A protein surface that mixes oily side chains with positive charges poses two problems at once. A binder has to cover the hydrophobic parts closely, while leaving each arginine and lysine either in water or beside a polar partner. Our target, an archaeal histone, offers such a surface to a helical minibinder of 90 residues.

Target sequence: MGELPIAPMSRIMKSAGAKRVSKDAQIYLAQHLEEYAQKIAQEAVKMSRHAGRNTVKASDIRLAIK

Starting binder: DNDDDDGGSLEKVFKAITAAVVSAQTVDSPDDRADLLIEAMEILFAEMTPSQAKVAAEVLEDFIEGLFPPSQQRELKRAARELARRVKAR

Modelled complex:
Amino acid sequence: MGELPIAPMSRIMKSAGAKRVSKDAQIYLAQHLEEYAQKIAQEAVKMSRHAGRNTVKASDIRLAIK
Amino acid sequence: DNDDDDGGSLEKVFKAITAAVVSAQTVDSPDDRADLLIEAMEILFAEMTPSQAKVAAEVLEDFIEGLFPPSQQRELKRAARELARRVKAR
Repeated sequence: MGELPIAPMSRIMKSAGAKRVSKDAQIYLAQHLEEYAQKIAQEAVKMSRHAGRNTVKASDIRLAIK
Repeated sequence: DNDDDDGGSLEKVFKAITAAVVSAQTVDSPDDRADLLIEAMEILFAEMTPSQAKVAAEVLEDFIEGLFPPSQQRELKRAARELARRVKAR
């Protein structure tokens, strides 16, 4: 089970035009967003190390999202 | 229409928000974790349109409720709403 909550998945899908969103669809979206986000987090850590830091900053996250 | 445009897609916004939230969770200290999220939200909201910021703040409140302890939720939700208001005031 992933660490992302399910509630924002419903809101995301409804903002895209869905009227109702199945539980399985919410779980599926959460798993895929978590996988993407974990890759970005790993890149942000690399950016902090490149800058000589042990602390991830918001700028590292922004650079990783590109 | 154009997926290479300057980024009006809600999908990109939601991916960025999710990445910021997950990145914040890598931080050990609860206070540092909340501070990092606030800093990341400041950067991300600066790049959003008002309509994007409205939906982003709502989604962030849901993430905050699910991922942060109750003692921090009020502050973090307030920060997200204030950033959305600043985008709309531009």

Every structure and outcome here comes from computation, and none from an experiment. Each new design edits the best design so far and is compared with it.

What happens with I43L+V55I? Binder I43, in helix 2, rests against target A58 and R62, while V55, in helix 3, only grazes target S15.

Result: Computed binding goes up, and both edits carry forward. L43 keeps the same partners, I55 settles against target S15, and binder E47 gains a salt bridge to target K66. Isoleucine's extra carbon may close a small gap, though either edit could be responsible.

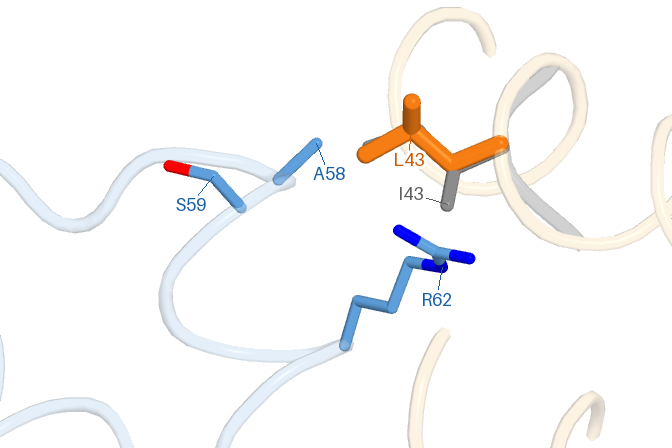
I43L beside target A58, S59 and R62, with the old side chain gray, the new one orange and target residues blue. The close-ups each come from a single predicted structure, whose polar contacts are dashed; the description keeps to bonds found in a majority of the models.

How does D62Y+G66T fare? In helix 3, binder D62 lies against target A7 and P8 and forms a salt bridge with target R11. Binder G66 brushes target P5.

Result: Computed binding goes down sharply, and the binder can no longer be placed reliably. Losing the charge pair or crowding the surface with larger side chains could explain it.

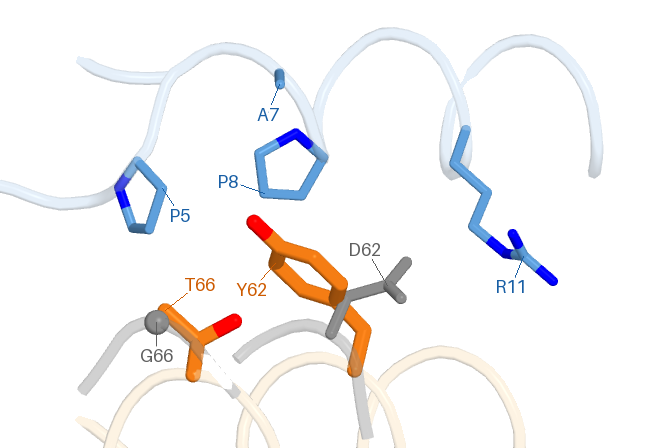
D62Y+G66T with target P5, A7, P8 and R11.

What about E47G+D62S? Binder E47, in helix 2, pairs with target R62 and K66, and binder D62 pairs with target R11.

Result: This design is far less likely to bind, by the model. G47 has no lasting contact, S62 touches only target P8, and binder E58 slips off target R11. Removing acidic partners from both arginines probably costs a lot, and glycine may also loosen the helix.

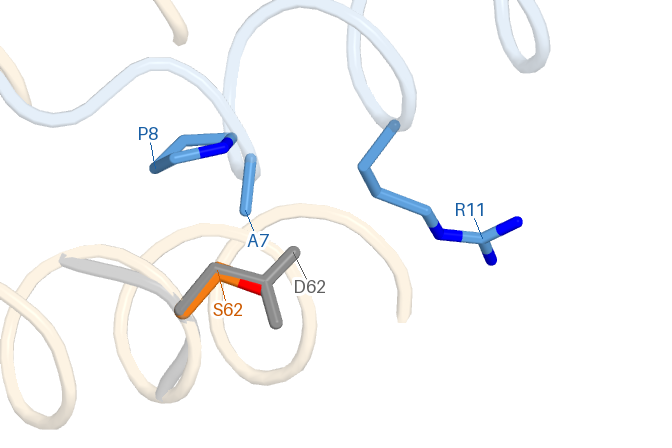
D62S with target A7, P8 and R11.

Does L43I+E58D change anything? Binder L43, against target A58 and R62, returns to isoleucine. E58, in helix 3, leans on target R11.

Result: The pair is predicted to be harmful. Both positions keep their partners and binder T18 picks up target A37, but E47 loses its bridge to target K66. Leucine's shape or glutamate's longer reach may fit better.

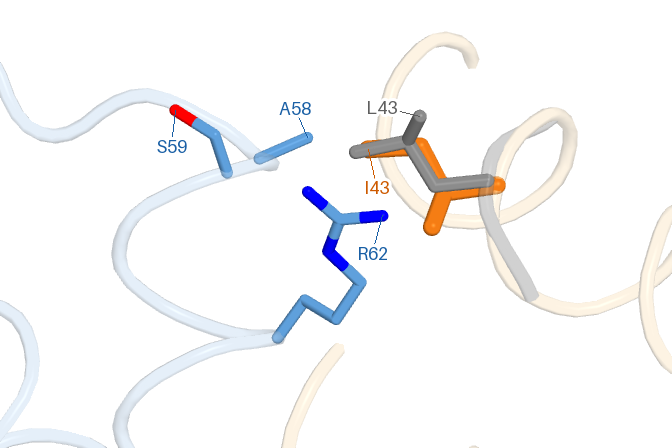
L43I with target A58, S59 and R62.

What does V27Q do? Binder V27 sits in the loop after helix 1, without a stable hold on the target.

Result: Computed binding goes up, and Q27 joins the best design so far. It reaches target V56, while binder T18 and T26 gain contacts with target A37 and V45, respectively. The longer side chain seems to extend the interface, outweighing the loss of E47's bridge to target K66.

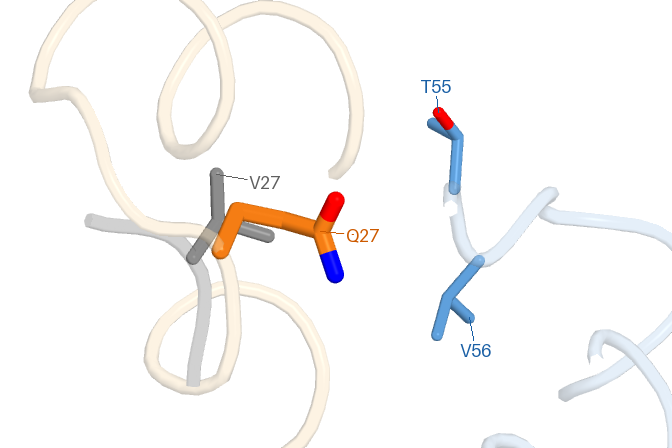
V27Q with target T55 and V56.

Where does E39M+F63N lead? Binder E39, in helix 2, skims target A58. F63, in helix 3, nestles among target L4, P5, P8 and M9.

Result: Computed binding goes far down, with no dependable arrangement of the complex. Small, polar asparagine is probably a poor substitute for a ring on this oily patch, though E39M may contribute.

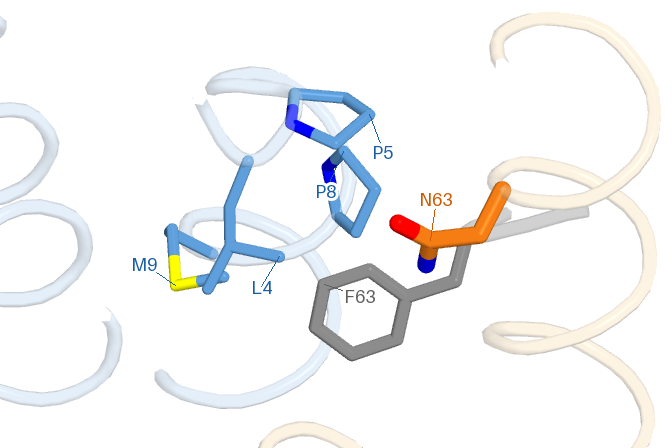
F63N with target L4, P5, P8 and M9.

How about F14I+L67H? Binder F14, in helix 1, touches target I12, and L67, in helix 3, touches target P5.

Result: These edits are predicted to be very harmful. H67 contacts target M1 and P5 and hydrogen-bonds to the backbone of target E3, but I14 only grazes target L33. Binder A19 loses target A37, and binder I55 and V59 lose target R11. The new hydrogen bond apparently cannot repay the lost packing.

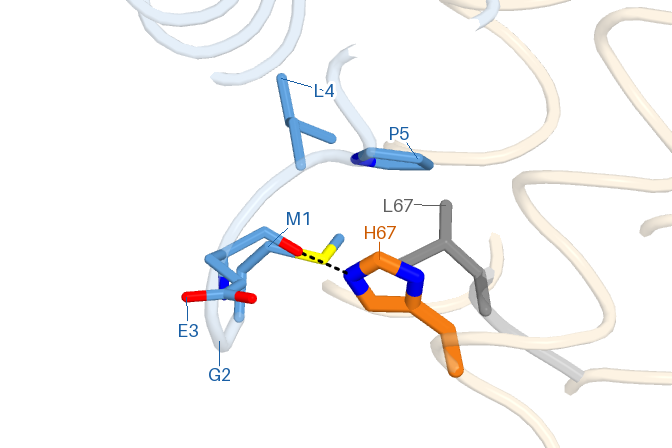
L67H with target M1, G2, E3, L4 and P5.

What follows from S23I+E47Q? Binder S23, in helix 1, sits against target A41 and I61, while E47 pairs with target R62.

Result: By the model, the design is less likely to bind. I23 adds target I40, but neutral Q47 gives up the salt bridge, and binder T18, V22 and T26 lose contacts along helix 1. The missing charge may be the cause, or isoleucine may nudge that helix away.

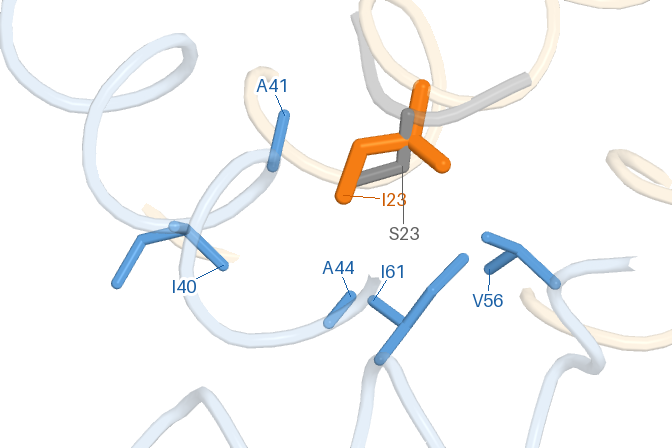
S23I with target I40, A41, A44, V56 and I61.

What is the effect of K15L+E65D? Binder K15, in helix 1, lies along target Y36. Binder E65, in helix 3, has no regular partner.

Result: Computed binding goes down. L15 still meets target Y36, D65 remains unengaged, and binder A19 loses target A37. These small shifts do not clearly explain the drop.

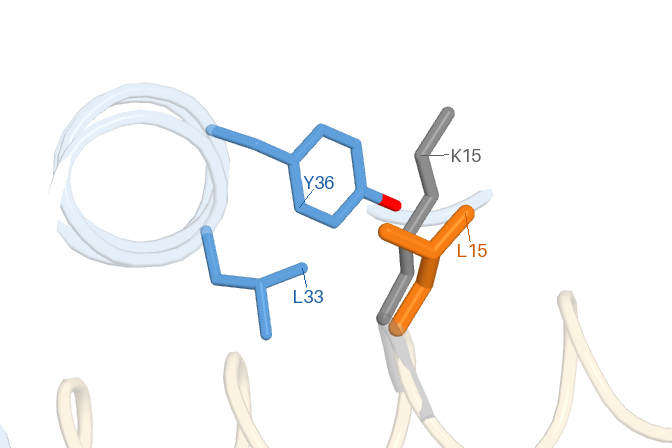
K15L with target L33 and Y36.

Does side-chain length matter in E47D? This edit shortens the binder acid that pairs with target R62.

Result: The edit is predicted to be harmless, but brings no gain and is not kept. D47 preserves the salt bridge, suggesting that either acid can reach the arginine.

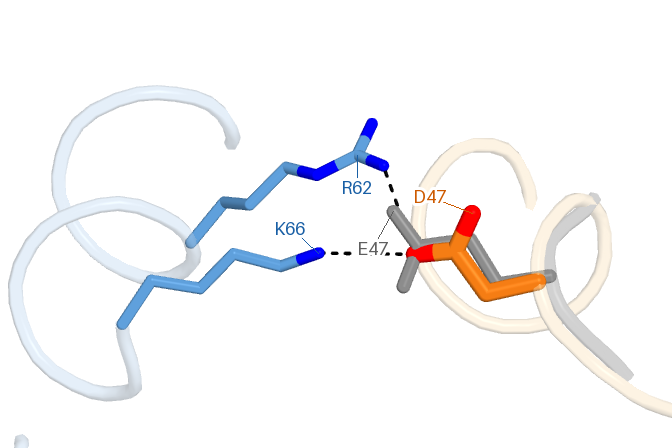
E47D with target R62 and K66.

How does the interface respond to I55Y? Binder I55 currently rests against target R11 and S15.

Result: Computed binding goes down steeply. Y55 contacts target R11 and I12 and leaves S15. Binder F14 gains target P8, M9 and L33, while binder T18 loses target L33 and A37, and A19 also loses A37. The bulky ring seems to shift how helix 1 sits.

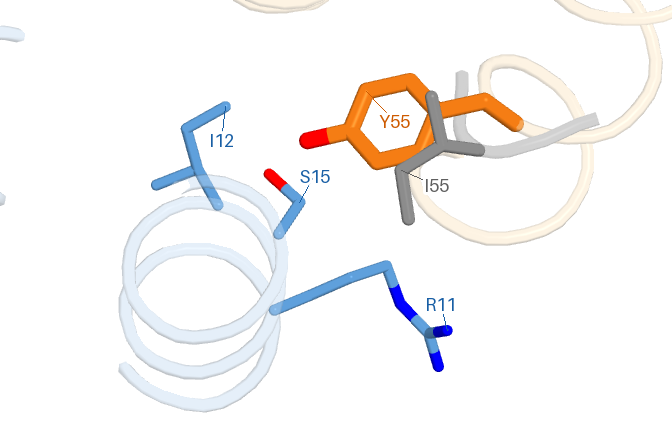
I55Y with target R11, I12 and S15.

What comes of S23D+F63L? Binder S23 faces target A41 and I61, and F63 covers target L4, P5, P8 and M9.

Result: The design is much less likely to bind, by the model, and its placement is uncertain. Burying an acid among hydrophobic residues is costly, and leucine covers less than phenylalanine, so either edit could be at fault.

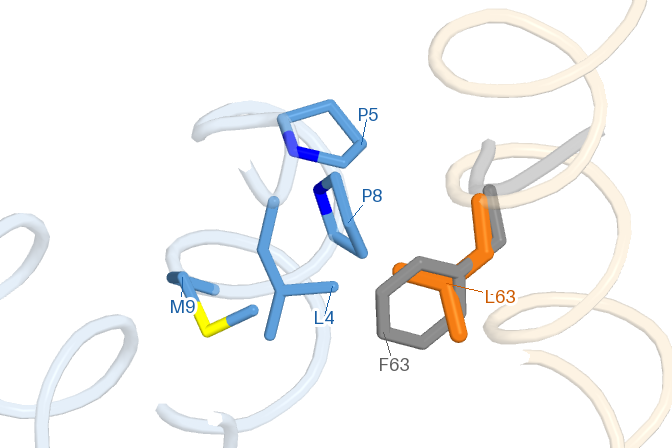
F63L, laid onto the earlier design's pose, with target L4, P5, P8 and M9.

And D1S+S23T? Binder D1 is at the chain's tip, with no settled target contact, while S23 touches target A41 and I61.

Result: The pair is predicted to be helpful, and both edits carry forward. S1 stays unengaged and T23 keeps serine's partners. Threonine's added methyl group may fill the space more snugly, but the contacts do not settle which edit matters.

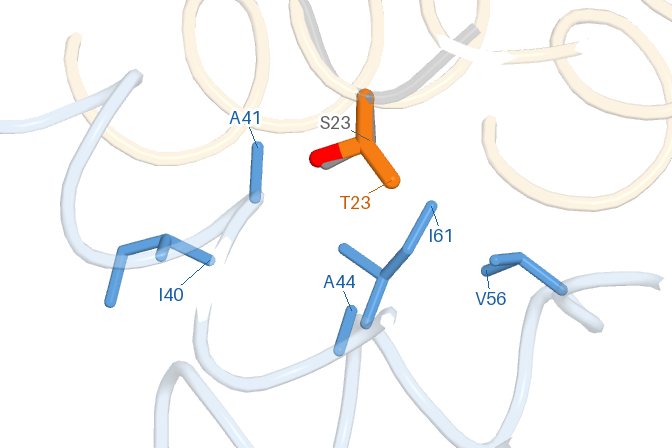
S23T with target I40, A41, A44, V56 and I61.

What happens with F14A+P70K? Binder F14 leans on target I12, and P70, in helix 4, has no consistent partner.

Result: Computed binding holds about level, and neither edit is kept. A14 still touches target I12, and K70 stays free. Binder L10 gains target S15 and A16, perhaps offsetting the missing ring and the loss of I55's packing and E58's salt bridge at target R11.

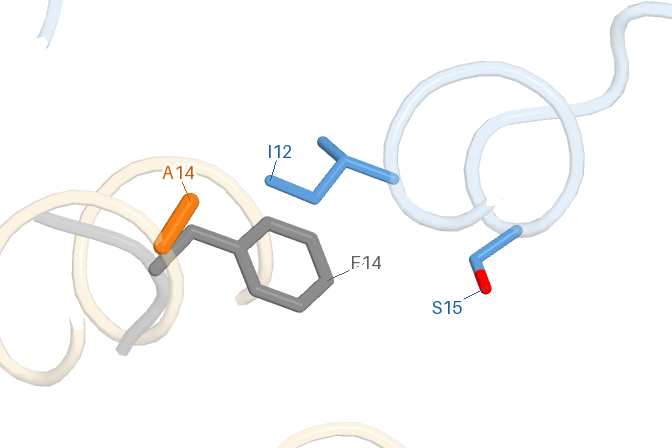
F14A with target I12 and S15.

What does an added acid, L44E, do? Binder L44, in helix 2, makes no sustained contact with the target.

Result: Computed binding is essentially unchanged, so L44 stays. E44 forms a salt bridge with target R62, while binder A19 loses target A37. Another acid may add little where binder E47 is already available.

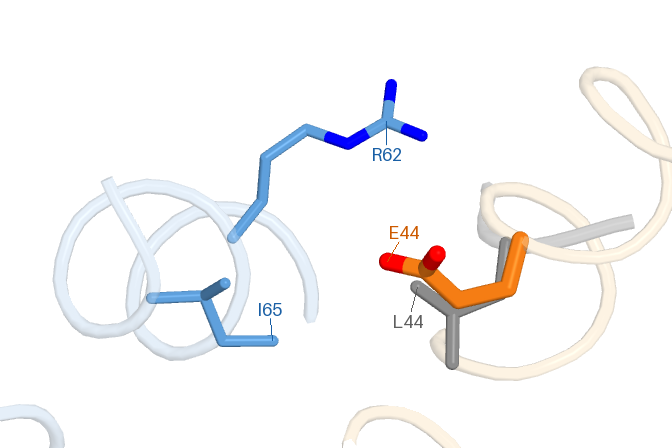
L44E with target R62 and I65.

How does the combination G7P+L44E behave? Neither binder G7, in the opening loop, nor L44 steadily touches the target.

Result: The pair is predicted to be harmless, and the best design so far stands. P7 finds no partner, E44 only brushes target R62, and binder A19 again loses target A37. The bridge from E44 therefore looks marginal.

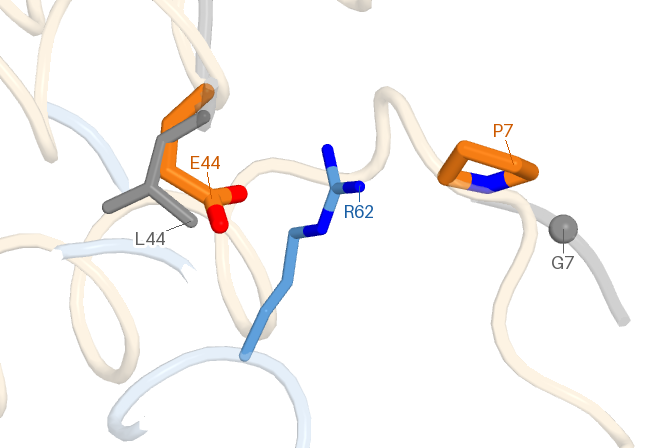
G7P+L44E with target R62.

What about E58G+P70K? Binder E58 lies against target R11 and forms a salt bridge with it, while P70 has no steady partner.

Result: Computed binding stays about the same, and the edits are left behind. G58 makes a backbone hydrogen bond to target R11, binder I55 loses that arginine, and K70 remains free. This salt bridge seems dispensable, perhaps because binder D62 supplies another.

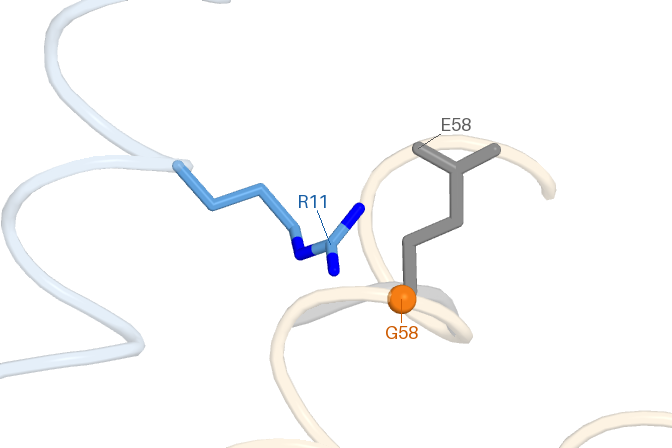
E58G with target R11.

How does T23Q+A40W turn out? Binder T23 contacts target A41 and I61, and A40, in helix 2, lightly touches target A58 and I61.

Result: These edits are predicted to be very harmful, leaving no trustworthy picture of the complex. Both add bulk near target I61, so crowding is plausible, though neither is tested alone.

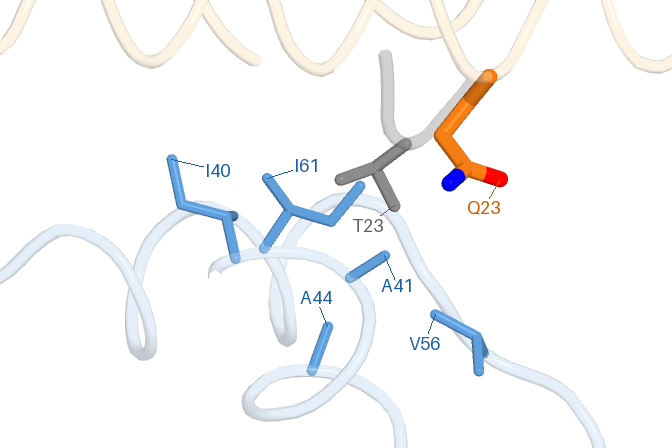
T23Q with target I40, A41, A44, V56 and I61.

The best design overall carries D1S+S23T+V27Q+I43L+V55I, and by the model it is far more likely to bind than the starting binder.

Final binder: SNDDDDGGSLEKVFKAITAAVVTAQTQDSPDDRADLLIEAMELLFAEMTPSQAKIAAEVLEDFIEGLFPPSQQRELKRAARELARRVKAR

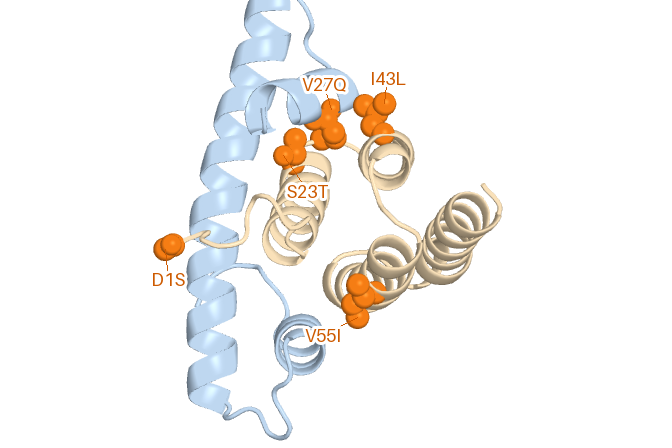
The whole final complex, with the target pale blue, the binder pale orange and side chains that differ from the start as orange spheres.

The predictions favor closely fitted hydrophobic packing: binder F63 on target L4, P5, P8 and M9, a medium-sized I55 by target R11 and S15, and leucines at binder positions 36 and 43 around target A58. Helix 1 lays T18, A19 and V22 around target A37, with a compact threonine at 23 facing target A41 and I61. Glutamine at binder position 27 reaches target V56, and is the only edit shown to raise computed binding on its own.

They also favor an acidic partner for each contacted arginine: binder D62 for target R11, and glutamate or aspartate at binder position 47 for target R62. Additional acids at binder positions 44 and 58 seem to matter little.

The clearest thing to avoid is tyrosine at binder position 55. Computed binding also falls in designs that replace binder F63, remove the acid at 47 or 62, or put bulk or charge at 23, although those warnings all come from paired edits.